The target is a translational machinery protein from Burkholderiales, possibly a single domain of it.

Target sequence: MSTYHAVVWMDQKEAHVMHFDAESMQAERVKSRSHHQRAAGQLQKDTHHAGMTEKEAAEYFGAIAQALEGSQEVLVLGPARMHEEFKEWTAKHLPAAAKTIVGSEKADHPTDGQVVALARRYFHKFDNMAGKAGGR

Starting nanobody, numbered sequentially rather than by an antibody scheme: QVQLQESGGGLVQAGGSLRLSCAASGYTSSIFYMGWYRQAPGKEREFVAAIWLDILETYADSVKGRFTISRDNAKNTVYLQMNSLKPEDTAVYYCAADLEDEEGYDYWGQGTQVTVSS

The predicted pose of the binder on its target:
Amino acid sequence: MSTYHAVVWMDQKEAHVMHFDAESMQAERVKSRSHHQRAAGQLQKDTHHAGMTEKEAAEYFGAIAQALEGSQEVLVLGPARMHEEFKEWTAKHLPAAAKTIVGSEKADHPTDGQVVALARRYFHKFDNMAGKAGGR
Amino acid sequence: QVQLQESGGGLVQAGGSLRLSCAASGYTSSIFYMGWYRQAPGKEREFVAAIWLDILETYADSVKGRFTISRDNAKNTVYLQMNSLKPEDTAVYYCAADLEDEEGYDYWGQGTQVTVSS
């Protein structure tokens, strides 16, 4: 399902990408192969993105950006800095996709349902900020 | 009915700090959102910062790193700590809130003036 709004919650292991509208949500997970494939006791020598090589970062962040395709406004969340790294990487490598990211905020371990509830309310207020504050 | 009372505004020199407070009363259901907007003369009201269900804090890009929002759960009060103030921060600051069961309807305070001089 391709929707106008999407939200992603992500850390070093995986990203939960959710496309939603007022009544429905479709979720998918994008896994970081670098977190699941590292050999025991071996460190990466060329680490640029929270313990990932540039190649590993491109694979993980690129897959997230592809999962977000079609959405016009995207909120990016995470418990630490990985979501900020994704925003920065996207601005550098995929500037058209970066323009859809309207926020990048810290959110500590919510459920997928909590993430979508927050995102719906966030976009309701964000979509109204251009002309006036809410209230009927 | 829900009432929001702002305080802490005033005159301050550039580089200074102020702390705004917003106390909420009269609500009958849980508050989903509390936050701050500002309006400078001749300009549209703009978002500043908000706290959502004590899970998410959001900030306008223009204030990120300088302003901090926080909530005192015991007093139902939200604070905006404003550091490194600039003349362009001069505005009337409004507290806003909505309730979990009244999505799409915001309650507003009366506003408090913040003036940042050269």

All structures and binding changes here are computed predictions, not measurements.

## Round 1

The first variant was L53P+L99N+Y105F. Binder L53 lay against target L118, the L99 backbone hydrogen-bonded to target R121, and binder Y105 made no lasting contact. Predicted affinity decreased relative to the starting design. The variant could not be placed reliably; proline may have distorted CDR2, but no mutation could be singled out.

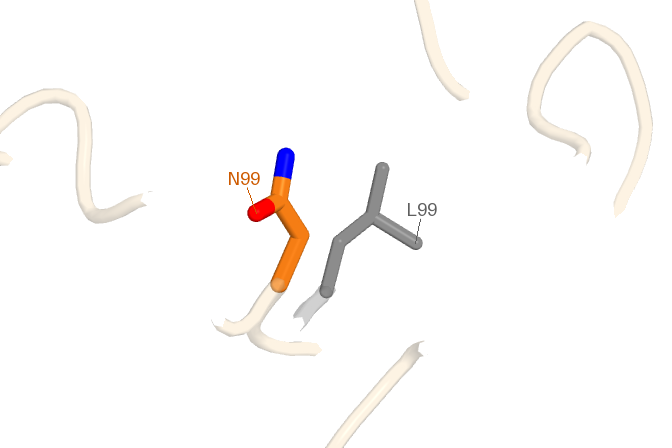
L99N, with no target residue near enough to draw; in all close-ups, old side chains are gray, new ones orange and target residues blue. Throughout, dashed lines are the polar contacts of just the one model drawn; the text follows the consensus of the predictions, so the two can differ.

## Round 2

Next came Y33I+D98E+G104D. Binder Y33 rested on target K125, D98 formed salt bridges with target R121 and K125, and G104 grazed target H124. Together the changes greatly increased predicted affinity, and all were carried forward.

I33 and E98 kept their predecessors' partners, while D104 leaned on H124 and hydrogen-bonded to it. Binder E103 gained a salt bridge to R121, and binder W52 and I55 reached target L118 and A107, respectively. Binder D106 lost its bridge to K125, and T58 left target Y122. The acidic side chains probably matched this basic helix better, though the credit belongs to the set.

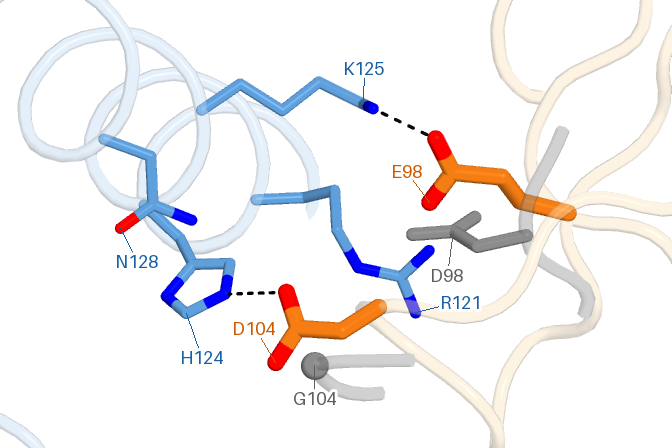
D98E+G104D with target R121, H124, K125 and N128.

## Round 3

I55P+L99M+D104G was made on the new design. Binder I55 touched target A107, P110, Q114 and L118 and shared a backbone hydrogen bond with target D108. L99 only brushed target R121, and D104 held target H124. With these mutations in, predicted affinity fell sharply. No dependable binding mode emerged. Proline lacks a backbone NH and glycine has no side chain to offer H124, so either could have contributed.

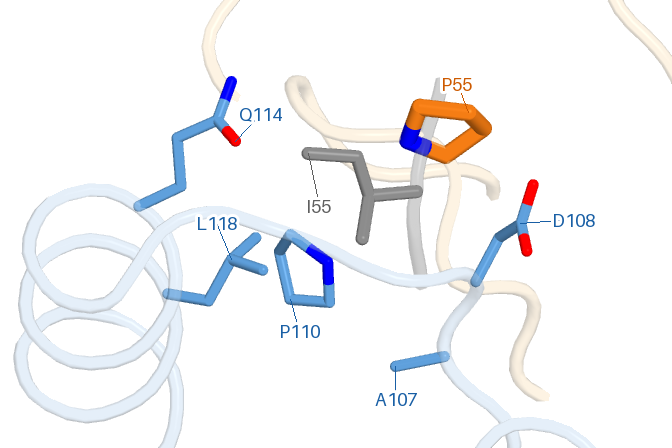
I55P, overlaid on the earlier pose, with target A107, D108, P110, Q114 and L118.

## Round 4

I55M+L99Y revisited binder I55, beside target P110 and L118, and L99, at the fringe of target R121. The pair was expected to weaken the complex greatly. M55 kept most of isoleucine's contacts, though not target A107, and Y99 hardly reached R121. Binder E103 lost its salt bridge and D104 left target H124, suggesting that CDR3 had shifted.

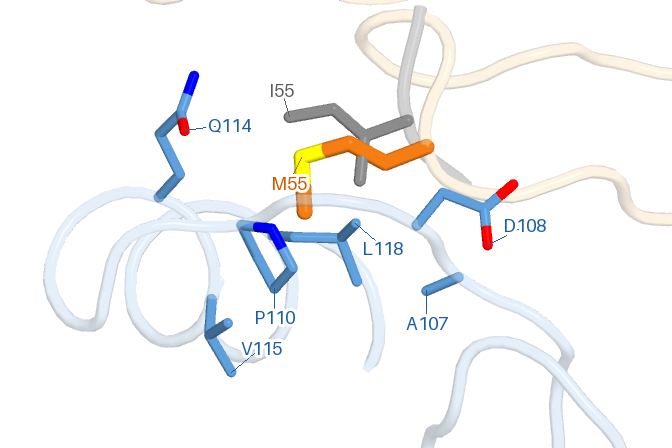
I55M with target A107, D108, P110, Q114, V115 and L118.

## Round 5

L53P+E57K+L99R altered binder L53, against target L118; E57, backbone-paired with target K106; and L99, near target R121. In silico, affinity dropped steeply. The complex could not be modelled with confidence. New positive charges near K106 and R121 may have been repelled, and the proline was again a suspect.

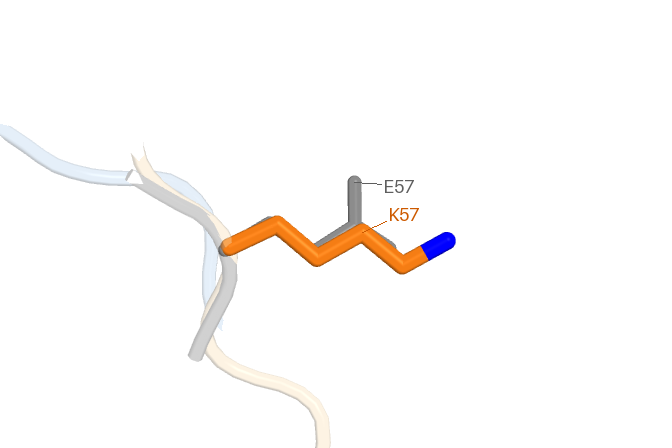
E57K, overlaid on the earlier pose, with no target residue near enough to draw.

## Round 6

In F32I+L53F+I55M, all the original binder residues touched target L118, with F32 also covering target A117 and R121. The variant was predicted to perform far worse than the best design so far. I32 reached only R121, although F53 spread over F32's former patch. M55 lacked the backbone bond to target D108, and binder E103 let go of R121. A ring at 53 apparently could not make up for these losses.

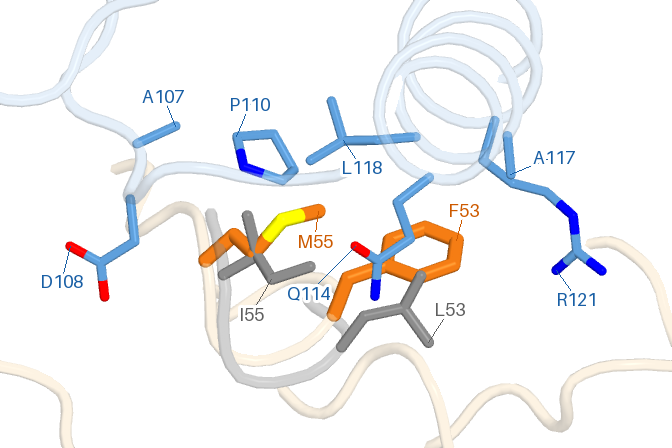
I55M+L53F with target A107, D108, P110, Q114, A117, L118 and R121.

## Round 7

D54G+I55V changed binder D54, which had no stable contact, and I55, which lay among target A107, P110, Q114 and L118. Predicted affinity increased over the best design so far, and both mutations were kept. G54 made no steady contact, and V55 retained only the backbone bond to target D108, so the contacts did not explain the gain. Perhaps glycine eased the CDR2 turn, or losing an acid near D108 helped.

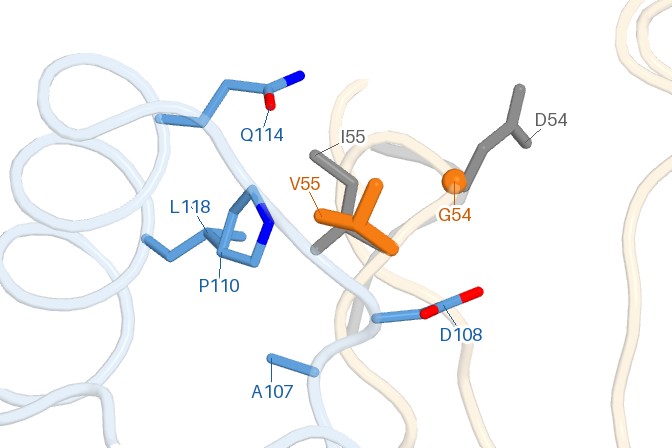
I55V+D54G with target A107, D108, P110, Q114 and L118.

## Round 8

F32L+E98R replaced the binder ring over target A117, L118 and R121 and the acid bridging target R121 and K125. The change greatly decreased predicted affinity. No credible pose remained. An arginine between two positive side chains was the likely problem, though the missing ring may have added to it.

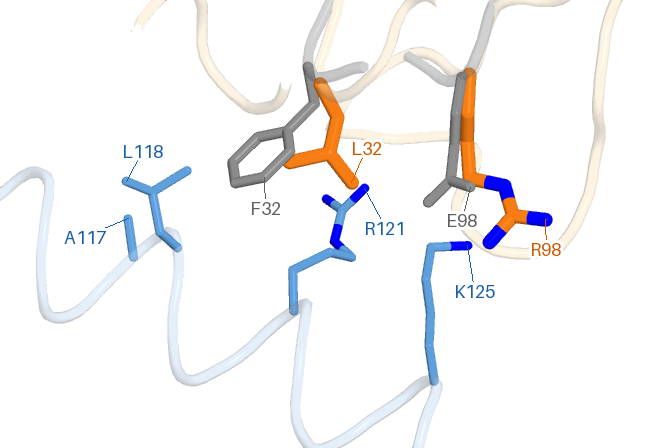
F32L+E98R, overlaid on the earlier pose, with target A117, L118, R121 and K125.

## Round 9

S29D+E100K involved binder S29, which had no regular partner, and E100, whose backbone hydrogen-bonded to target R121. Predicted affinity held about level, and neither mutation was adopted. D29 found no partner either, and K100 kept the bond, which presumably needed no particular side chain. Binder E103 lost its packing against R121 and D104 its hydrogen bond to target H124, at no evident cost.

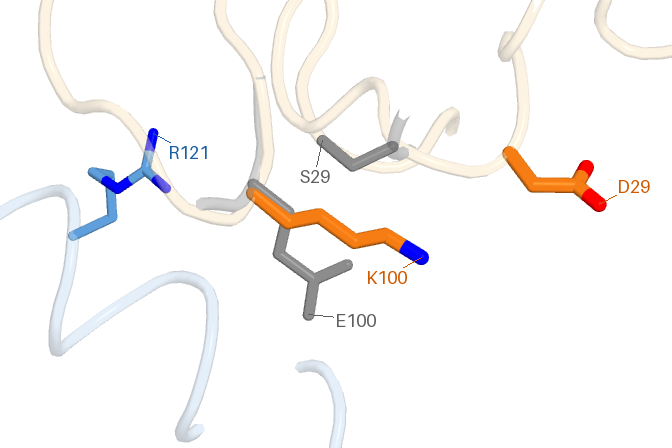
E100K+S29D with target R121.

## Round 10

Next was L56I+E57S+E103Q. Binder L56 touched target E105 and L118, E57 ran alongside target K106, and E103 lay against target R121 and H124, salt-bridging the arginine. The complex was expected to be much weaker. Its geometry was left uncertain. Removing acids beside K106 and R121 plausibly cost attraction, and the branching of I56 may have fitted poorly.

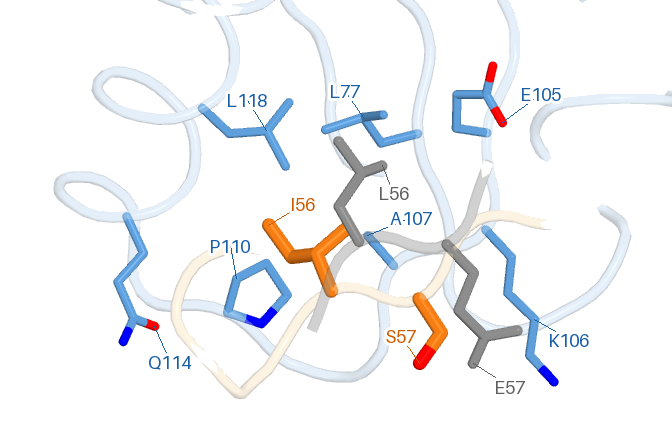
L56I+E57S with target L77, E105, K106, A107, P110, Q114 and L118.

## Round 11

M34L+E100K paired binder M34, which stayed off the interface, with E100 and its backbone bond to target R121. Computed affinity was essentially unaltered, and the best design so far stood. L34 also stayed clear of the target, and K100 again preserved the bond, supporting the idea that charge mattered little there.

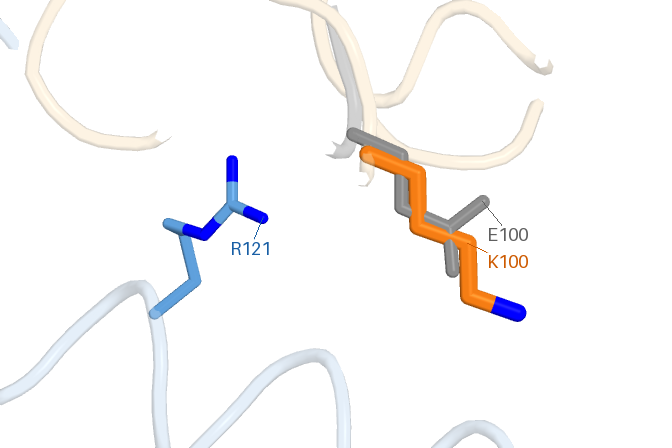
E100K with target R121.

## Round 12

F32E+I33Q+T58Y changed binder F32, over target A117, L118 and R121; I33, against target K125; and T58, against target E105. The variant fared far worse than the best design so far in the prediction. It had no trustworthy placement. Polar residues in CDR1 probably gave up hydrophobic contact, and tyrosine may have crowded position 58.

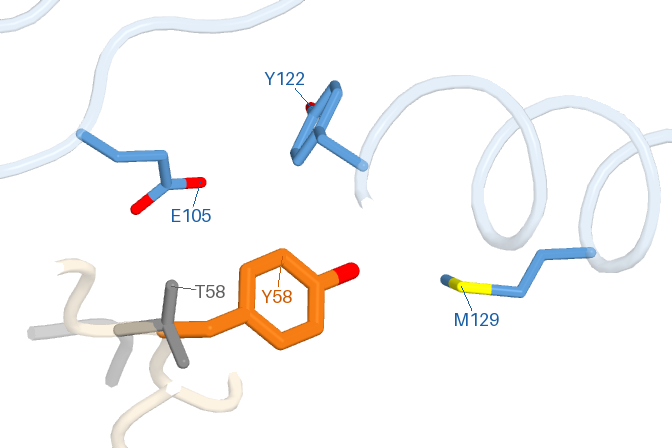
T58Y with target E105, Y122 and M129.

## Round 13

F32A+V55I involved the binder's ring over target A117, L118 and R121, and the valine backbone-bonded to target D108. Predicted affinity was greatly decreased. A32 touched only R121, and I55 met target P110, Q114 and L118 but lost the backbone bond. Binder L53 reached A117 and binder D106 bridged to target R136, yet these additions apparently did not offset the lost ring and bond.

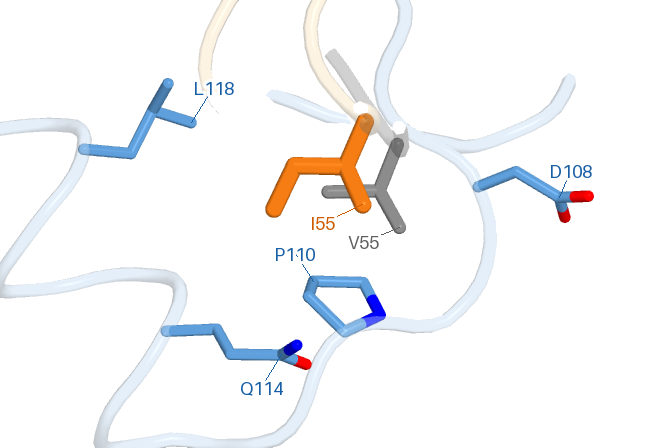
V55I with target D108, P110, Q114 and L118.

## Round 14

E57D+L99V altered binder residues that hydrogen-bonded through their backbones, E57 to target K106, which it also lay against, and L99 to target R121. These modest changes cut predicted affinity severely. No reliable structure showed why. Aspartate suits extended backbone less well than glutamate, and valine branches nearer the backbone than leucine, so either might have disturbed the local shape.

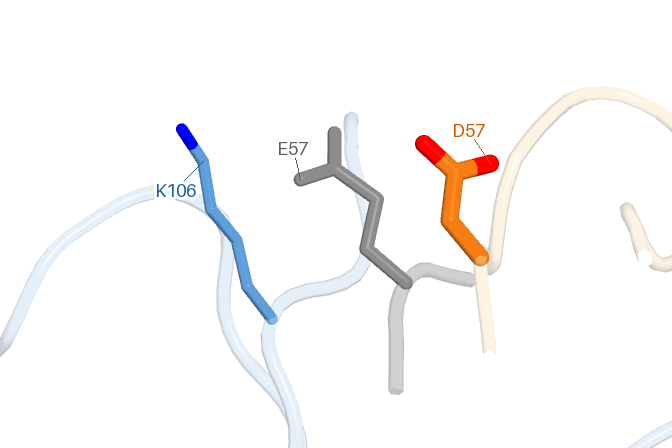
E57D with target K106.

## Round 15

I33Y+V55I restored starting residues at binder I33, against target K125, and V55, bonded to target D108. With both back in, predicted affinity fell a long way. The binding mode became unclear. Both residues had been accommodated earlier, so their effects probably depended on neighbors that had since changed.

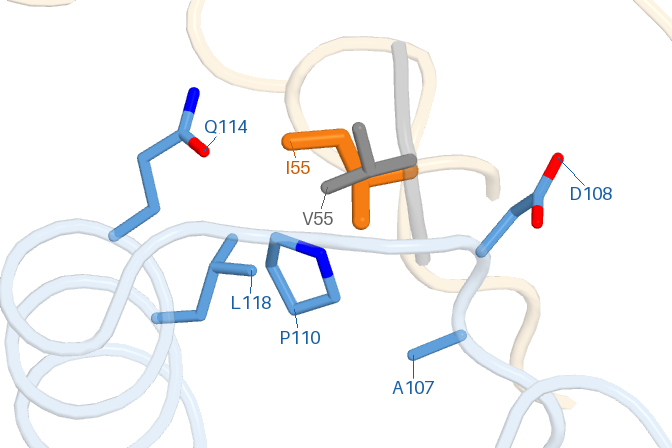
V55I with target A107, D108, P110, Q114 and L118.

## Round 16

F32D+E100D+D104E changed binder F32, over target A117, L118 and R121; E100, backbone-bonded to R121; and D104, bonded to target H124. A far weaker complex was predicted. D100 kept its bond, but D32 scarcely met R121 and E104 had no steady partner. Binder V55 traded its bond to target D108 for contact with L118, while W52 left L118 and E103 stopped lying against R121. Extra negative charge seemed a poor substitute for fit.

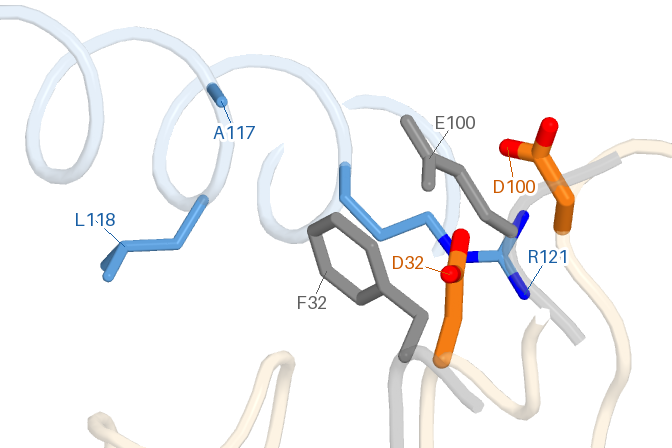
F32D+E100D with target A117, L118 and R121.

## Round 17

V55T+L99V+E103A affected the binder's V55 and L99, backbone-bonded to target D108 and R121 respectively, and E103, which salt-bridged R121. In silico, affinity was much lower. The model settled on no convincing arrangement. Alanine cannot form the salt bridge, a plausible cause, although L99V had also been part of an earlier large loss.

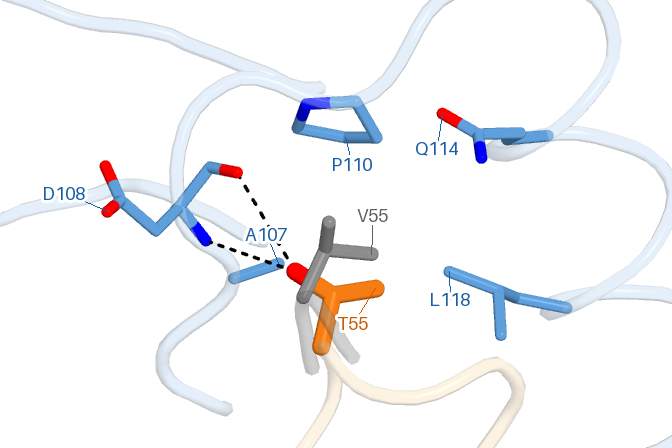
V55T with target A107, D108, P110, Q114 and L118.

## Round 18

L53E+E103G replaced binder L53, against target Q114 and L118, and E103, against target R121 and H124. Its predicted performance fell far short of the best design so far. E53 touched only L118, and G103 lost steady contact. Binder F32 slipped off target A117, while V55 reached target A107. Placing a charge against leucine and deleting a salt bridge probably both hurt.

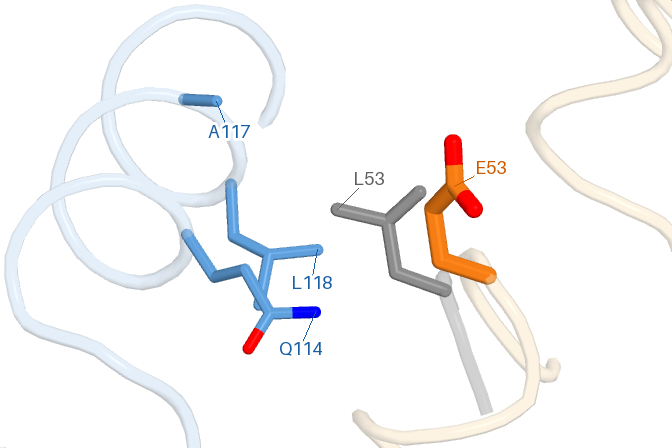
L53E with target Q114, A117 and L118.

## The final design

The best design overall came from round 7 and carried Y33I+D54G+I55V+D98E+G104D. Its interface was modelled confidently, and its predicted binding was far better than at the start.

Final sequence: QVQLQESGGGLVQAGGSLRLSCAASGYTSSIFIMGWYRQAPGKEREFVAAIWLGVLETYADSVKGRFTISRDNAKNTVYLQMNSLKPEDTAVYYCAAELEDEEDYDYWGQGTQVTVSS

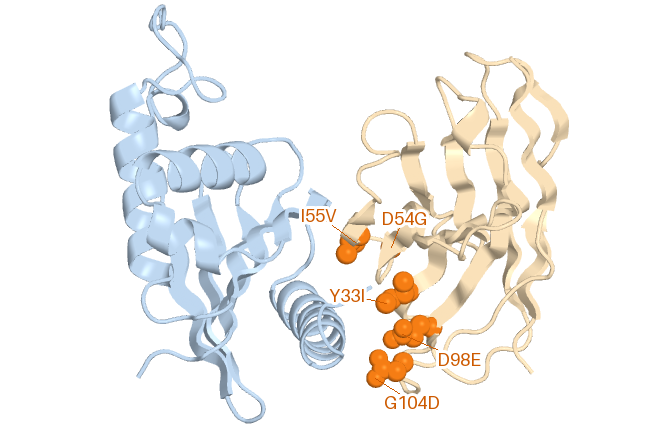
The final complex, with the target pale blue, the binder pale orange and side chains that differ from the start as orange spheres.

## What the target wants

The predictions favored hydrophobic cover around target L118, supplied by binder F32, W52, L53 and L56, with I33 against target K125. Every variant that replaced F32 or L53 did worse, though always alongside other mutations.

They also favored well-placed acids along the basic part of that helix: binder E98 between target R121 and K125, E103 on R121, and D104 at H124. In CDR2, the preferred combination was G54 with V55, keeping backbone bonds from binder V55 to target D108 and from E57 to target K106. Binder framework residues Y37 and F47 met target R136 but were never varied.

Binder positions 29, 34 and 100 appeared tolerant. The predictions argued against prolines in CDR2, positive charge at 57 or 98, acids at 32 or 53, removing the acid at 103, and replacing L99, whose importance the contacts did not explain. Since mutations always came in groups, these preferences are inferences from combinations.